The target was formate dehydrogenase from Gammaproteobacteria, or possibly one domain of it: MKVSESSVEHLVKMANQIVANVPAITPEARIENAAAHMKRFWTPVMTAKLKEHASHGAGELSPEAVRAVGLV

The starting binder was a nanobody of 122 residues: QVQLQESGGGLVQAGGSLRLSCAASGSILSDNIAGWYRQAPGKEREFVATIDPFGDTDYADSVKGRFTISRDNAKNTVYLQMNSLKPEDTAVYYCAVWNPIAPFGDGDDPYWGQGTQVTVSS

The two are predicted to dock like this:
């Protein structure tokens, strides 16, 4: 409950899962489509948390997920 | 299939309180984002509040400090506690539920309730 790392860890896993599974023909389209999904379906609190985490290092975000987060 | 039913609306004087409920069929709330939206006559539907799967909330500026969203996953129900109501809060209130990781394609749209009327008289 109080450990903030648990929600951020879940957001990282979610972002990686979205990038891995979003339909796309090219890697660039995959990154764009993943970003569009997060813009549409994530709340501002969720996106702000993940962006803040990513600004301190990518951690467990995949390279494509890092790029997608940058477009959110 | 998922169905959402709002309740708790009605007529209330300014300064009063109401609690809206949104009951969902099935056990779908624990992994989903839930939200409340409202639409006044002649206006676009607008965001009121959301609660994410982690319990974090977000609110429109116009309702911050007055409205509180919560959920009870055991009852598969989302609530909106509305305090210090103003005439400009008059609207049909809709609940919505969606999955933040939903499969891409046709199933991505939120589930919506049919709405409950809130009328705040001065």
């Amino acid at each position: 409950m109080k450990v903030s790392e648990s929600s951020v860890e879940h957001l990282v896993k979610m972002a990686n899962q979205i990038v891995a599974n979003v339909p796309a023909i090219t890697p660039e389209a995959r990154i764009e489509n993943a970003a569009a999904h997060m813009k549409r379906f994530w709340t501002p609190v969720m996106t702000a948390k993940l962006k803040e985490h990513a600004s301190h290092g990518a951690g467990e975000l995949s390279p494509e997920a890092v790029r997608a987060v940058g477009l959110v | 299939q998922v169905q959402l039913q709002e309740s708790g609306g009605g007529l209330v004087q300014a300064g009063g309180s109401l609690r809206l409920s949104c009951a969902a069929s099935g056990s779908i709330l624990s992994d989903n984002i839930a939200g409340w939206y409202r639409q006044a006559p002649g206006k676009e539907r607008e965001f009121v509040a959301t609660i994410d799967p982690f319990g974090d909330t977000d609110y429109a500026d116009s309702v911050k400090g007055r409205f509180t969203i919560s959920r009870d996953n055991a009852k598969n129900t989302v609530y909106l506690q509305m305090n210090s109501l103003k005439p400009e809060d008059t609207a049909v209130y809709y609940c919505a539920v969606w999955n933040p990781i939903a499969p891409f394609g046709d199933g991505d749209d939120p589930y919506w309730g049919q709405g409950t009327q809130v009328t705040v008289s001065s």

The site was largely helical. It combined a nonpolar surface, including the target's Leu11, Met14, Phe41, Pro44, Val45 and Met46, with polar residues such as His37, Arg40 and Lys49. The nanobody approached mainly through CDR2 and CDR3, and its Asp56 and Asp109 began in salt bridges with Lys49 and Arg40, respectively. Numbering runs sequentially along each chain and follows no antibody scheme.

All structures and outcomes here were computed, and no affinity was measured. Each design was made from, and compared with, the best one so far, called the parent.

## Design 1: D58Y and F104M

After D58Y and F104M, the binder showed a predicted gain in affinity over the starting nanobody. In CDR2, Tyr58 lay against the target's Pro44 and Val45, as Asp58 had, and an aromatic ring plausibly suited these nonpolar neighbors better than a carboxylate. In CDR3, Phe104 had contacted the target's Val22, Pro23 and His37, while Met104 kept only Pro23. Neither substitution was tested alone, and both were carried forward.

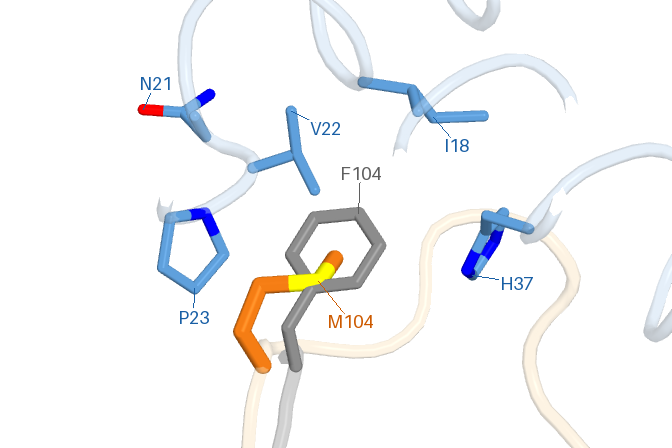
F104M near the target's Val22, Pro23 and His37, with the old side chain in gray, the new one in orange and target residues in blue. The close-ups each come from a single predicted structure, whose polar contacts are dashed; the discussion ignores those that don't recur across predictions.

## Design 2: P53L and I101M

What P53L and I101M produced in the model was tighter binding. Pro53 in CDR2 had made no stable contact, whereas Leu53 reached the target's Met46. In CDR3, Met101 kept the contacts of Ile101 with the target's Met14 and Gln17 and added Ile18. The extra nonpolar packing may have outweighed the loss of a contact between the binder's Asp108 and the target's Phe41. This design became the parent.

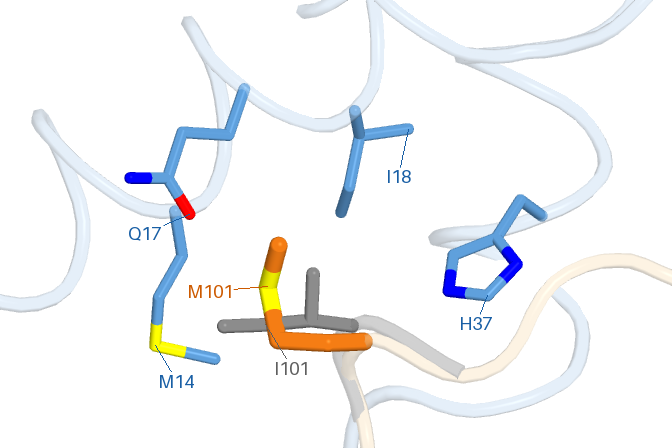
I101M beside the target's Met14, Gln17 and Ile18.

## Design 3: F54L and P100G

Modeling suggested that, upon F54L and P100G, the binder lost much of its affinity. The variant could not be placed reliably on the target. In the parent, Phe54 of CDR2 covered the target's Ser7, His10 and Leu11. Pro100 of CDR3 sat against the target's Met14 and Met46 and made backbone hydrogen bonds to His37 and Trp42. Glycine would remove that packing and loosen the loop, though the smaller Leu54 could also have contributed.

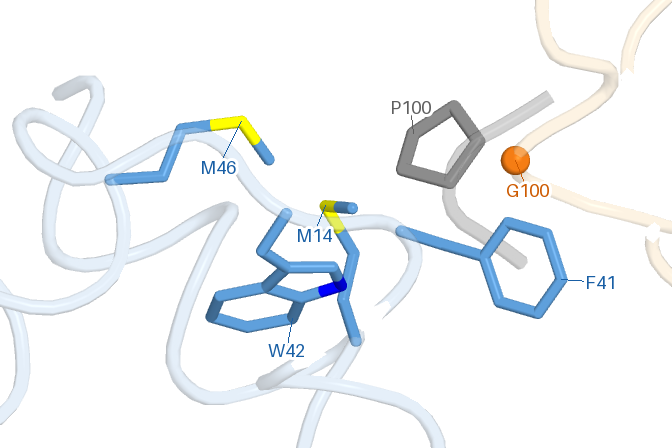
P100G laid onto the parent's pose, near the target's Met14, Trp42 and Met46.

## Design 4: D52E and P103N

Taken together, D52E and P103N appeared in the model to disfavor binding strongly, and no dependable complex emerged. Asp52 in CDR2 had rested against the target's Met46, and Pro103 in CDR3 had only grazed the target's His37. The longer glutamate may have fitted poorly, or asparagine may have been too polar for its surroundings.

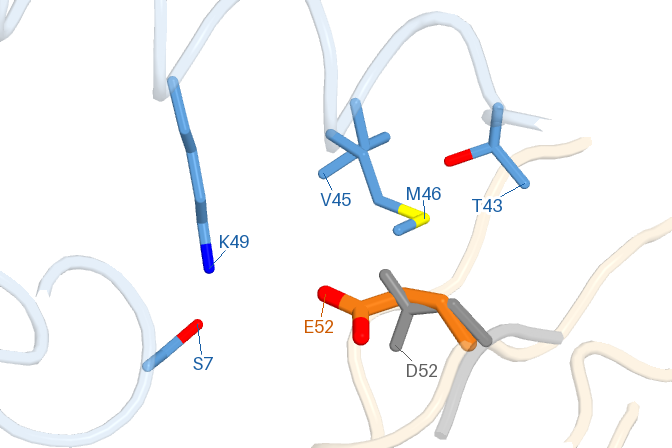
D52E near the target's Thr43, Val45 and Met46.

## Design 5: F54H and P100F

After F54H and P100F, predicted affinity fell far below the parent's, and the binding geometry was uncertain. Histidine offered a smaller, more polar ring to the target's Ser7, His10 and Leu11. Phenylalanine put bulk where the compact proline had met Met14 and Met46, and could have disturbed the neighboring backbone hydrogen bonds.

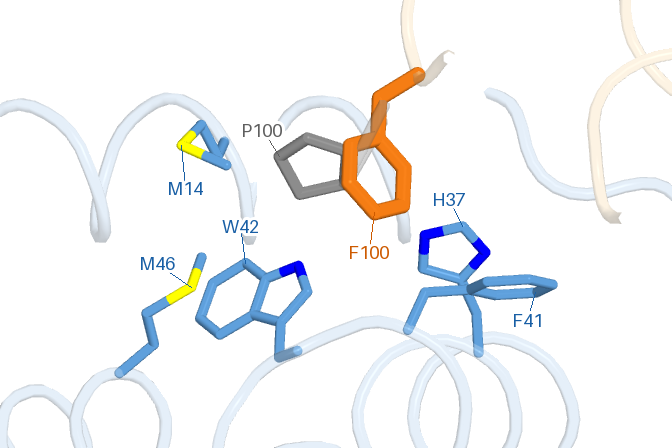
P100F laid onto the parent's pose, among the target's Met14, His37, Trp42 and Met46.

## Design 6: M101G and M104E

What M101G and M104E produced was essentially unaltered predicted binding. Gly101 only brushed the target's Met14, Ile18 and His37, giving up the packing of Met101. Met104 lay against His37 in this parent, while Glu104 found no lasting partner. The contacts did not explain why these losses cost so little, but neither methionine seemed essential. The parent was kept.

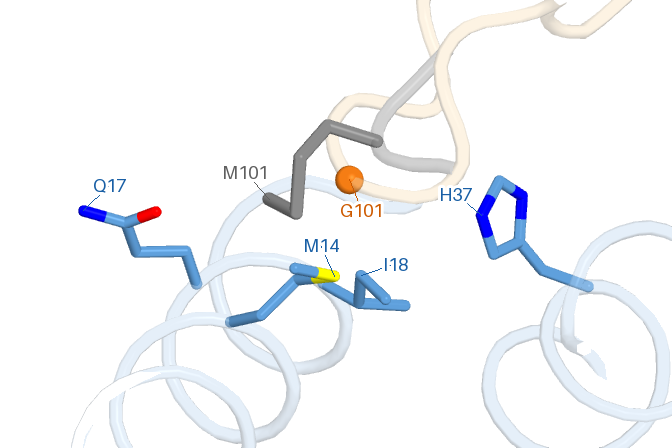
M101G near the target's Met14, Gln17, Ile18 and His37.

## Design 7: F54T and Y58E

Modeling suggested that, upon F54T and Y58E, the binder lost affinity heavily, with no trustworthy placement on the target. Two aromatic rings left CDR2 at once. Threonine was probably too short to span the target's Ser7, His10 and Leu11, and glutamate returned a negative charge to the position facing Pro44 and Val45.

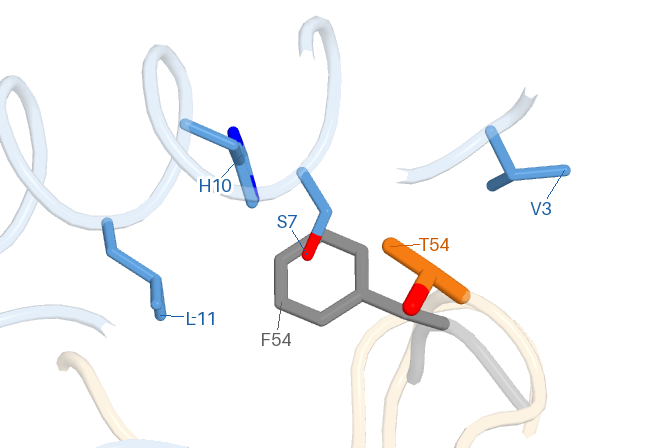
F54T beside the target's Ser7, His10 and Leu11.

## Design 8: I33S and F54Y

As a pair, I33S and F54Y were predicted to be highly unfavorable to binding, and the complex was poorly defined. Serine removed most of the CDR1 side chain that had contacted the target's Thr43 and Met46. Tyrosine kept the ring at position 54 but added a hydroxyl, which may have lacked room or a partner. Either could have been responsible.

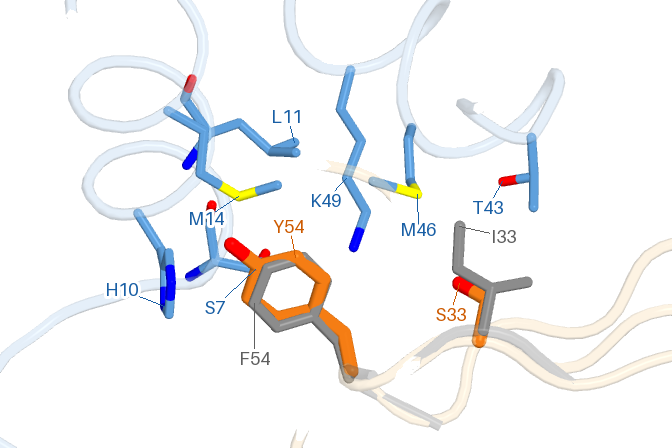
F54Y and I33S laid onto the parent's pose, with the target's Ser7, His10, Leu11, Thr43 and Met46.

## Design 9: P100V and D109F

After P100V and D109F, the binder showed a large predicted loss in affinity and could not be positioned with confidence. Asp109 in CDR3 had only slight contact with the target's Arg40 in this parent, so more seemed at stake at Pro100. Valine is similar in size to proline but lacks its backbone constraint, which may have supported the hydrogen bonds to the target's His37 and Trp42.

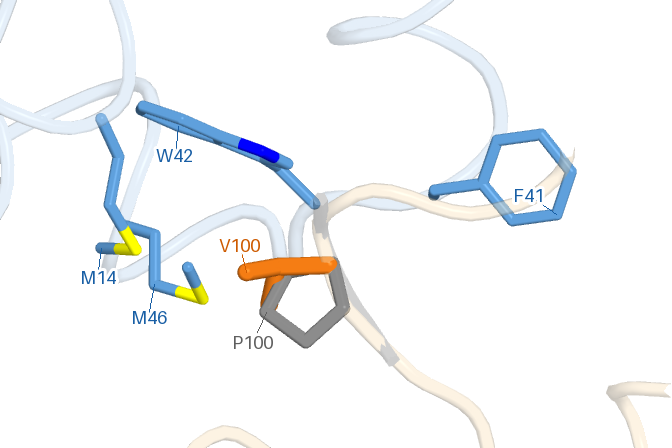
P100V near the target's Met14, Phe41, Trp42 and Met46.

## Design 10: M101Y and M104R

What M101Y and M104R produced was much weaker predicted binding. Tyr101 kept the target's Met14 and Gln17, lost Ile18 and formed a hydrogen bond to His10. Arg104 gave up the contact with the target's His37 and settled on nothing else. The binder also shifted on the target, so the new hydrogen bond may have come at the expense of the overall fit.

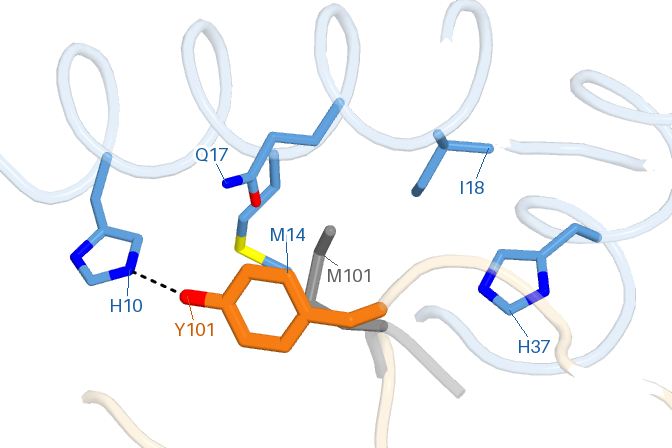
M101Y among the target's His10, Met14, Gln17 and Ile18.

## Design 11: D52T and Y58W

Modeling suggested that, upon D52T and Y58W, affinity dropped sharply. Thr52 still met the target's Met46, and Trp58 still lay over Pro44 and Val45, but the binder's Leu53 lost its contact with Met46. A small rearrangement of CDR2 was possible, although the contacts hardly accounted for so large a drop.

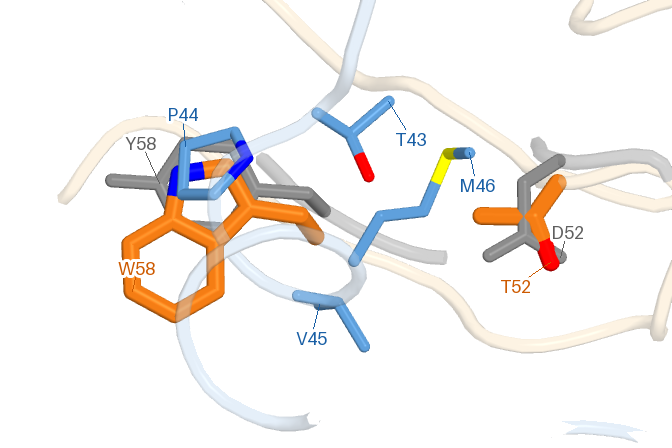
Y58W and D52T beside the target's Thr43, Pro44, Val45 and Met46.

## Design 12: I33L and T57D

Together, I33L and T57D appeared to weigh heavily against modeled binding. Leu33 kept the contacts with the target's Thr43 and Met46, and Asp57 in CDR2, like the threonine before it, merely skimmed Val45. However, the binder's Leu53 and Pro100 both lost Met46. The different branching of leucine may have displaced them, though the added charge could not be excluded as a cause.

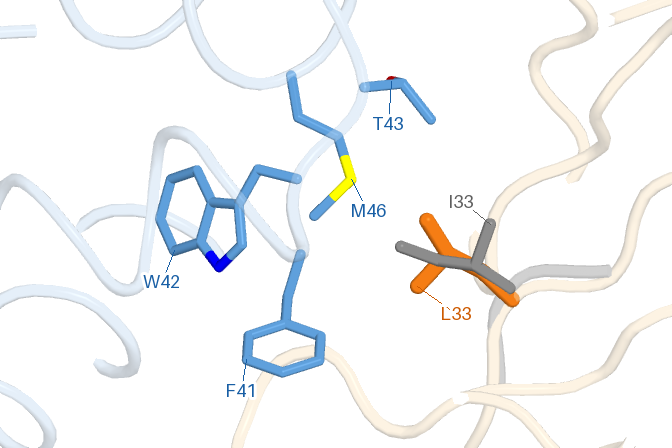
I33L near the target's Phe41, Thr43 and Met46.

## Design 13: I33V and P103V

After I33V and P103V, the binder showed a predicted gain in affinity over the parent. The shorter Val33 made only light contact with the target's Phe41, Thr43 and Met46. Where Pro103 had just reached the target's His37, Val103 nestled among Ile18, Asn21, Val22 and His37. Filling this partly nonpolar patch was the likelier source of the gain, though it was not isolated. Both substitutions entered the new parent.

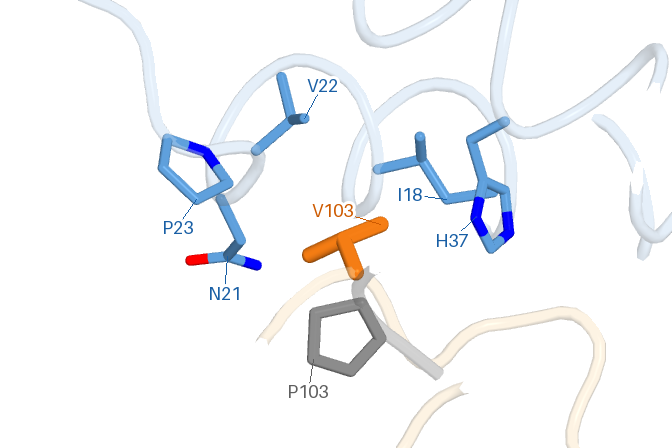
P103V among the target's Ile18, Asn21, Val22 and His37.

## Design 14: D52L and V103M

What D52L and V103M produced was far weaker predicted binding, without a credible bound arrangement. Methionine may have been too long for the patch that Val103 filled around the target's Ile18 and Val22. Leucine might seem a natural neighbor for the target's Met46, but it removed a carboxylate at position 52 that could have helped organize CDR2.

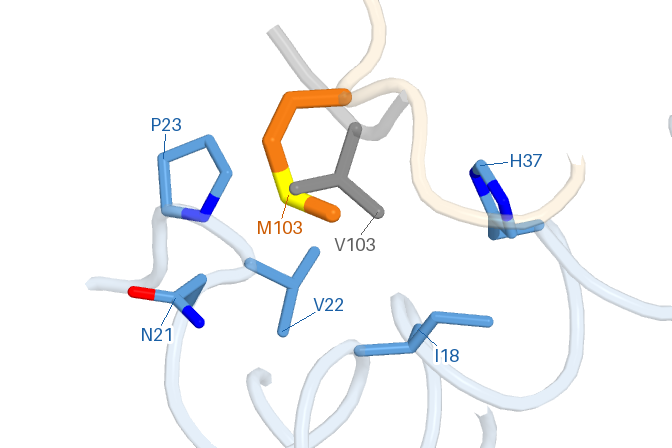
V103M beside the target's Ile18, Asn21, Val22 and His37.

## Design 15: M101F and V103I

Modeling suggested that, upon M101F and V103I, the binder roughly retained its affinity. Ile103 kept the same partners as valine. Met101 had contacted the target's Met14 and Gln17, while Phe101 met His10, Leu11, Met14, Trp42 and Met46. Meanwhile the binder's Leu53 lost Met46 and its Pro100 lost Met14, so the ring seemed to replace existing packing more than add to it. The parent stayed in place.

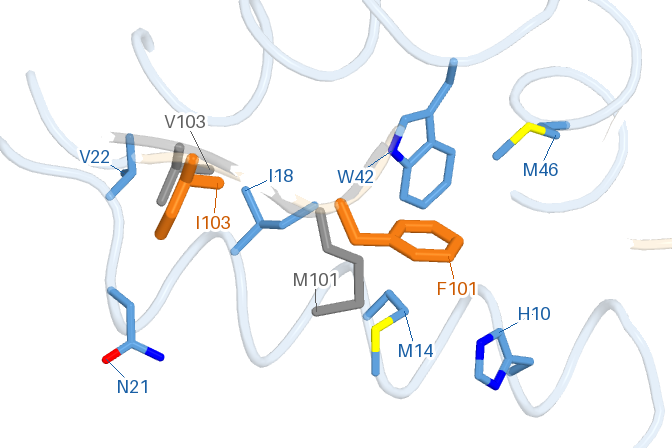
M101F and V103I with the target's His10, Met14, Ile18, Val22, Trp42 and Met46.

## Design 16: F54L and D108E

In combination, F54L and D108E were computed to disfavor binding strongly. Leu54 still reached the target's Ser7, His10 and Leu11, and Glu108 in CDR3 remained as marginal to Phe41 as aspartate had been. The unchanged partners left the loss unexplained. Since position 108 was peripheral, one inference was that leucine could not reproduce the fit of the flat phenyl ring.

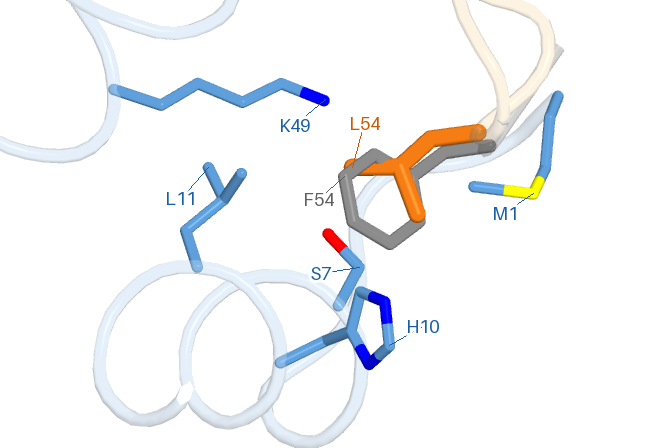
F54L beside the target's Ser7, His10 and Leu11.

## Design 17: F54V and Y58W

After F54V and Y58W, the binder showed a steep predicted loss in affinity, and its position on the target was unresolved. Valine offered much less surface to the target's Ser7, His10 and Leu11, while tryptophan added bulk over Pro44 and Val45. Tryptophan had also accompanied the loss in design 11, so neither substitution could be blamed alone.

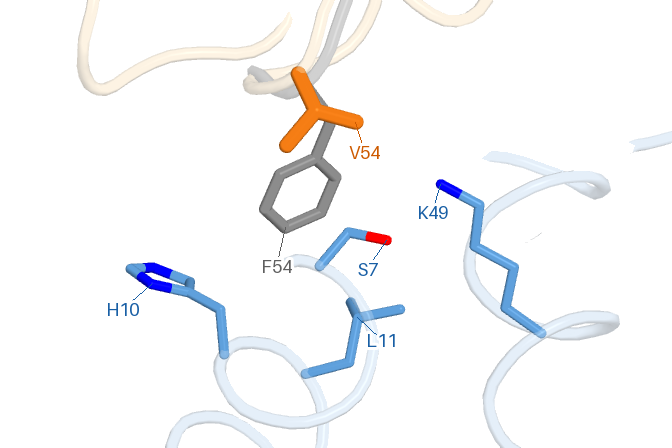
F54V laid onto the parent's pose, near the target's Ser7, His10 and Leu11.

## The resulting binder and its target

Design 13 was the best overall, carrying I33V, P53L, D58Y, I101M, P103V and F104M. Its interface was modeled with confidence, and its predicted binding was far better than that of the starting nanobody.

Its sequence was: QVQLQESGGGLVQAGGSLRLSCAASGSILSDNVAGWYRQAPGKEREFVATIDLFGDTYYADSVKGRFTISRDNAKNTVYLQMNSLKPEDTAVYYCAVWNPMAVMGDGDDPYWGQGTQVTVSS

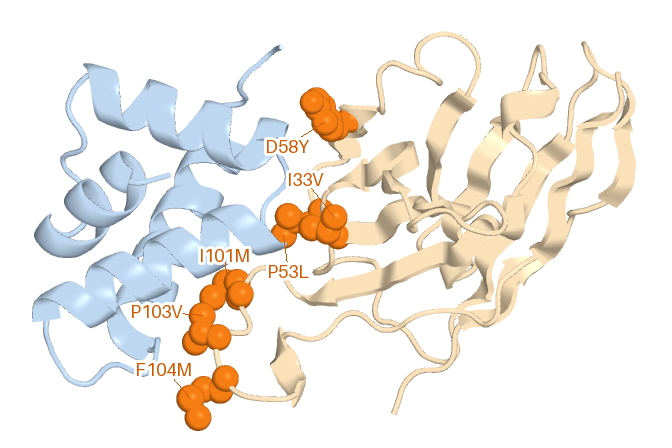
The final complex, with the target in pale blue, the binder in pale orange and side chains that differ from the start as orange spheres.

The predictions favored keeping the binder's Phe54 against the target's Ser7, His10 and Leu11, and its Pro100 against Met14 and Met46, with backbone hydrogen bonds to His37 and Trp42. Asp52, beside Met46, also seemed worth keeping. Every design that replaced one of these residues fared far worse, although each carried a second substitution. The binder's Thr50 on Thr43, Asp56 paired with Lys49, Trp98 on Phe41 and Ala102 with its backbone bonded to His37 also contributed contacts, but were never varied.

Around this core, the predictions favored nonpolar or aromatic side chains of the appropriate size: tyrosine at binder position 58 over the target's Pro44 and Val45, leucine at 53 against Met46, and valine or isoleucine at 103 among Ile18, Asn21, Val22 and His37. Position 33 suited valine or isoleucine as well. Positions 101 and 104 were more permissive, with glycine or phenylalanine at 101 and glutamate at 104 appearing in designs that matched their parents.

The predictions argued against pairing Tyr101 with Arg104 and, subject to the same doubt over paired substitutions, against tryptophan or glutamate at 58, serine or leucine at 33, and asparagine or methionine at 103. Overall, they favored covering more of the target's nonpolar surface while preserving the close fit around Met46 and the backbone hydrogen bonds of CDR3.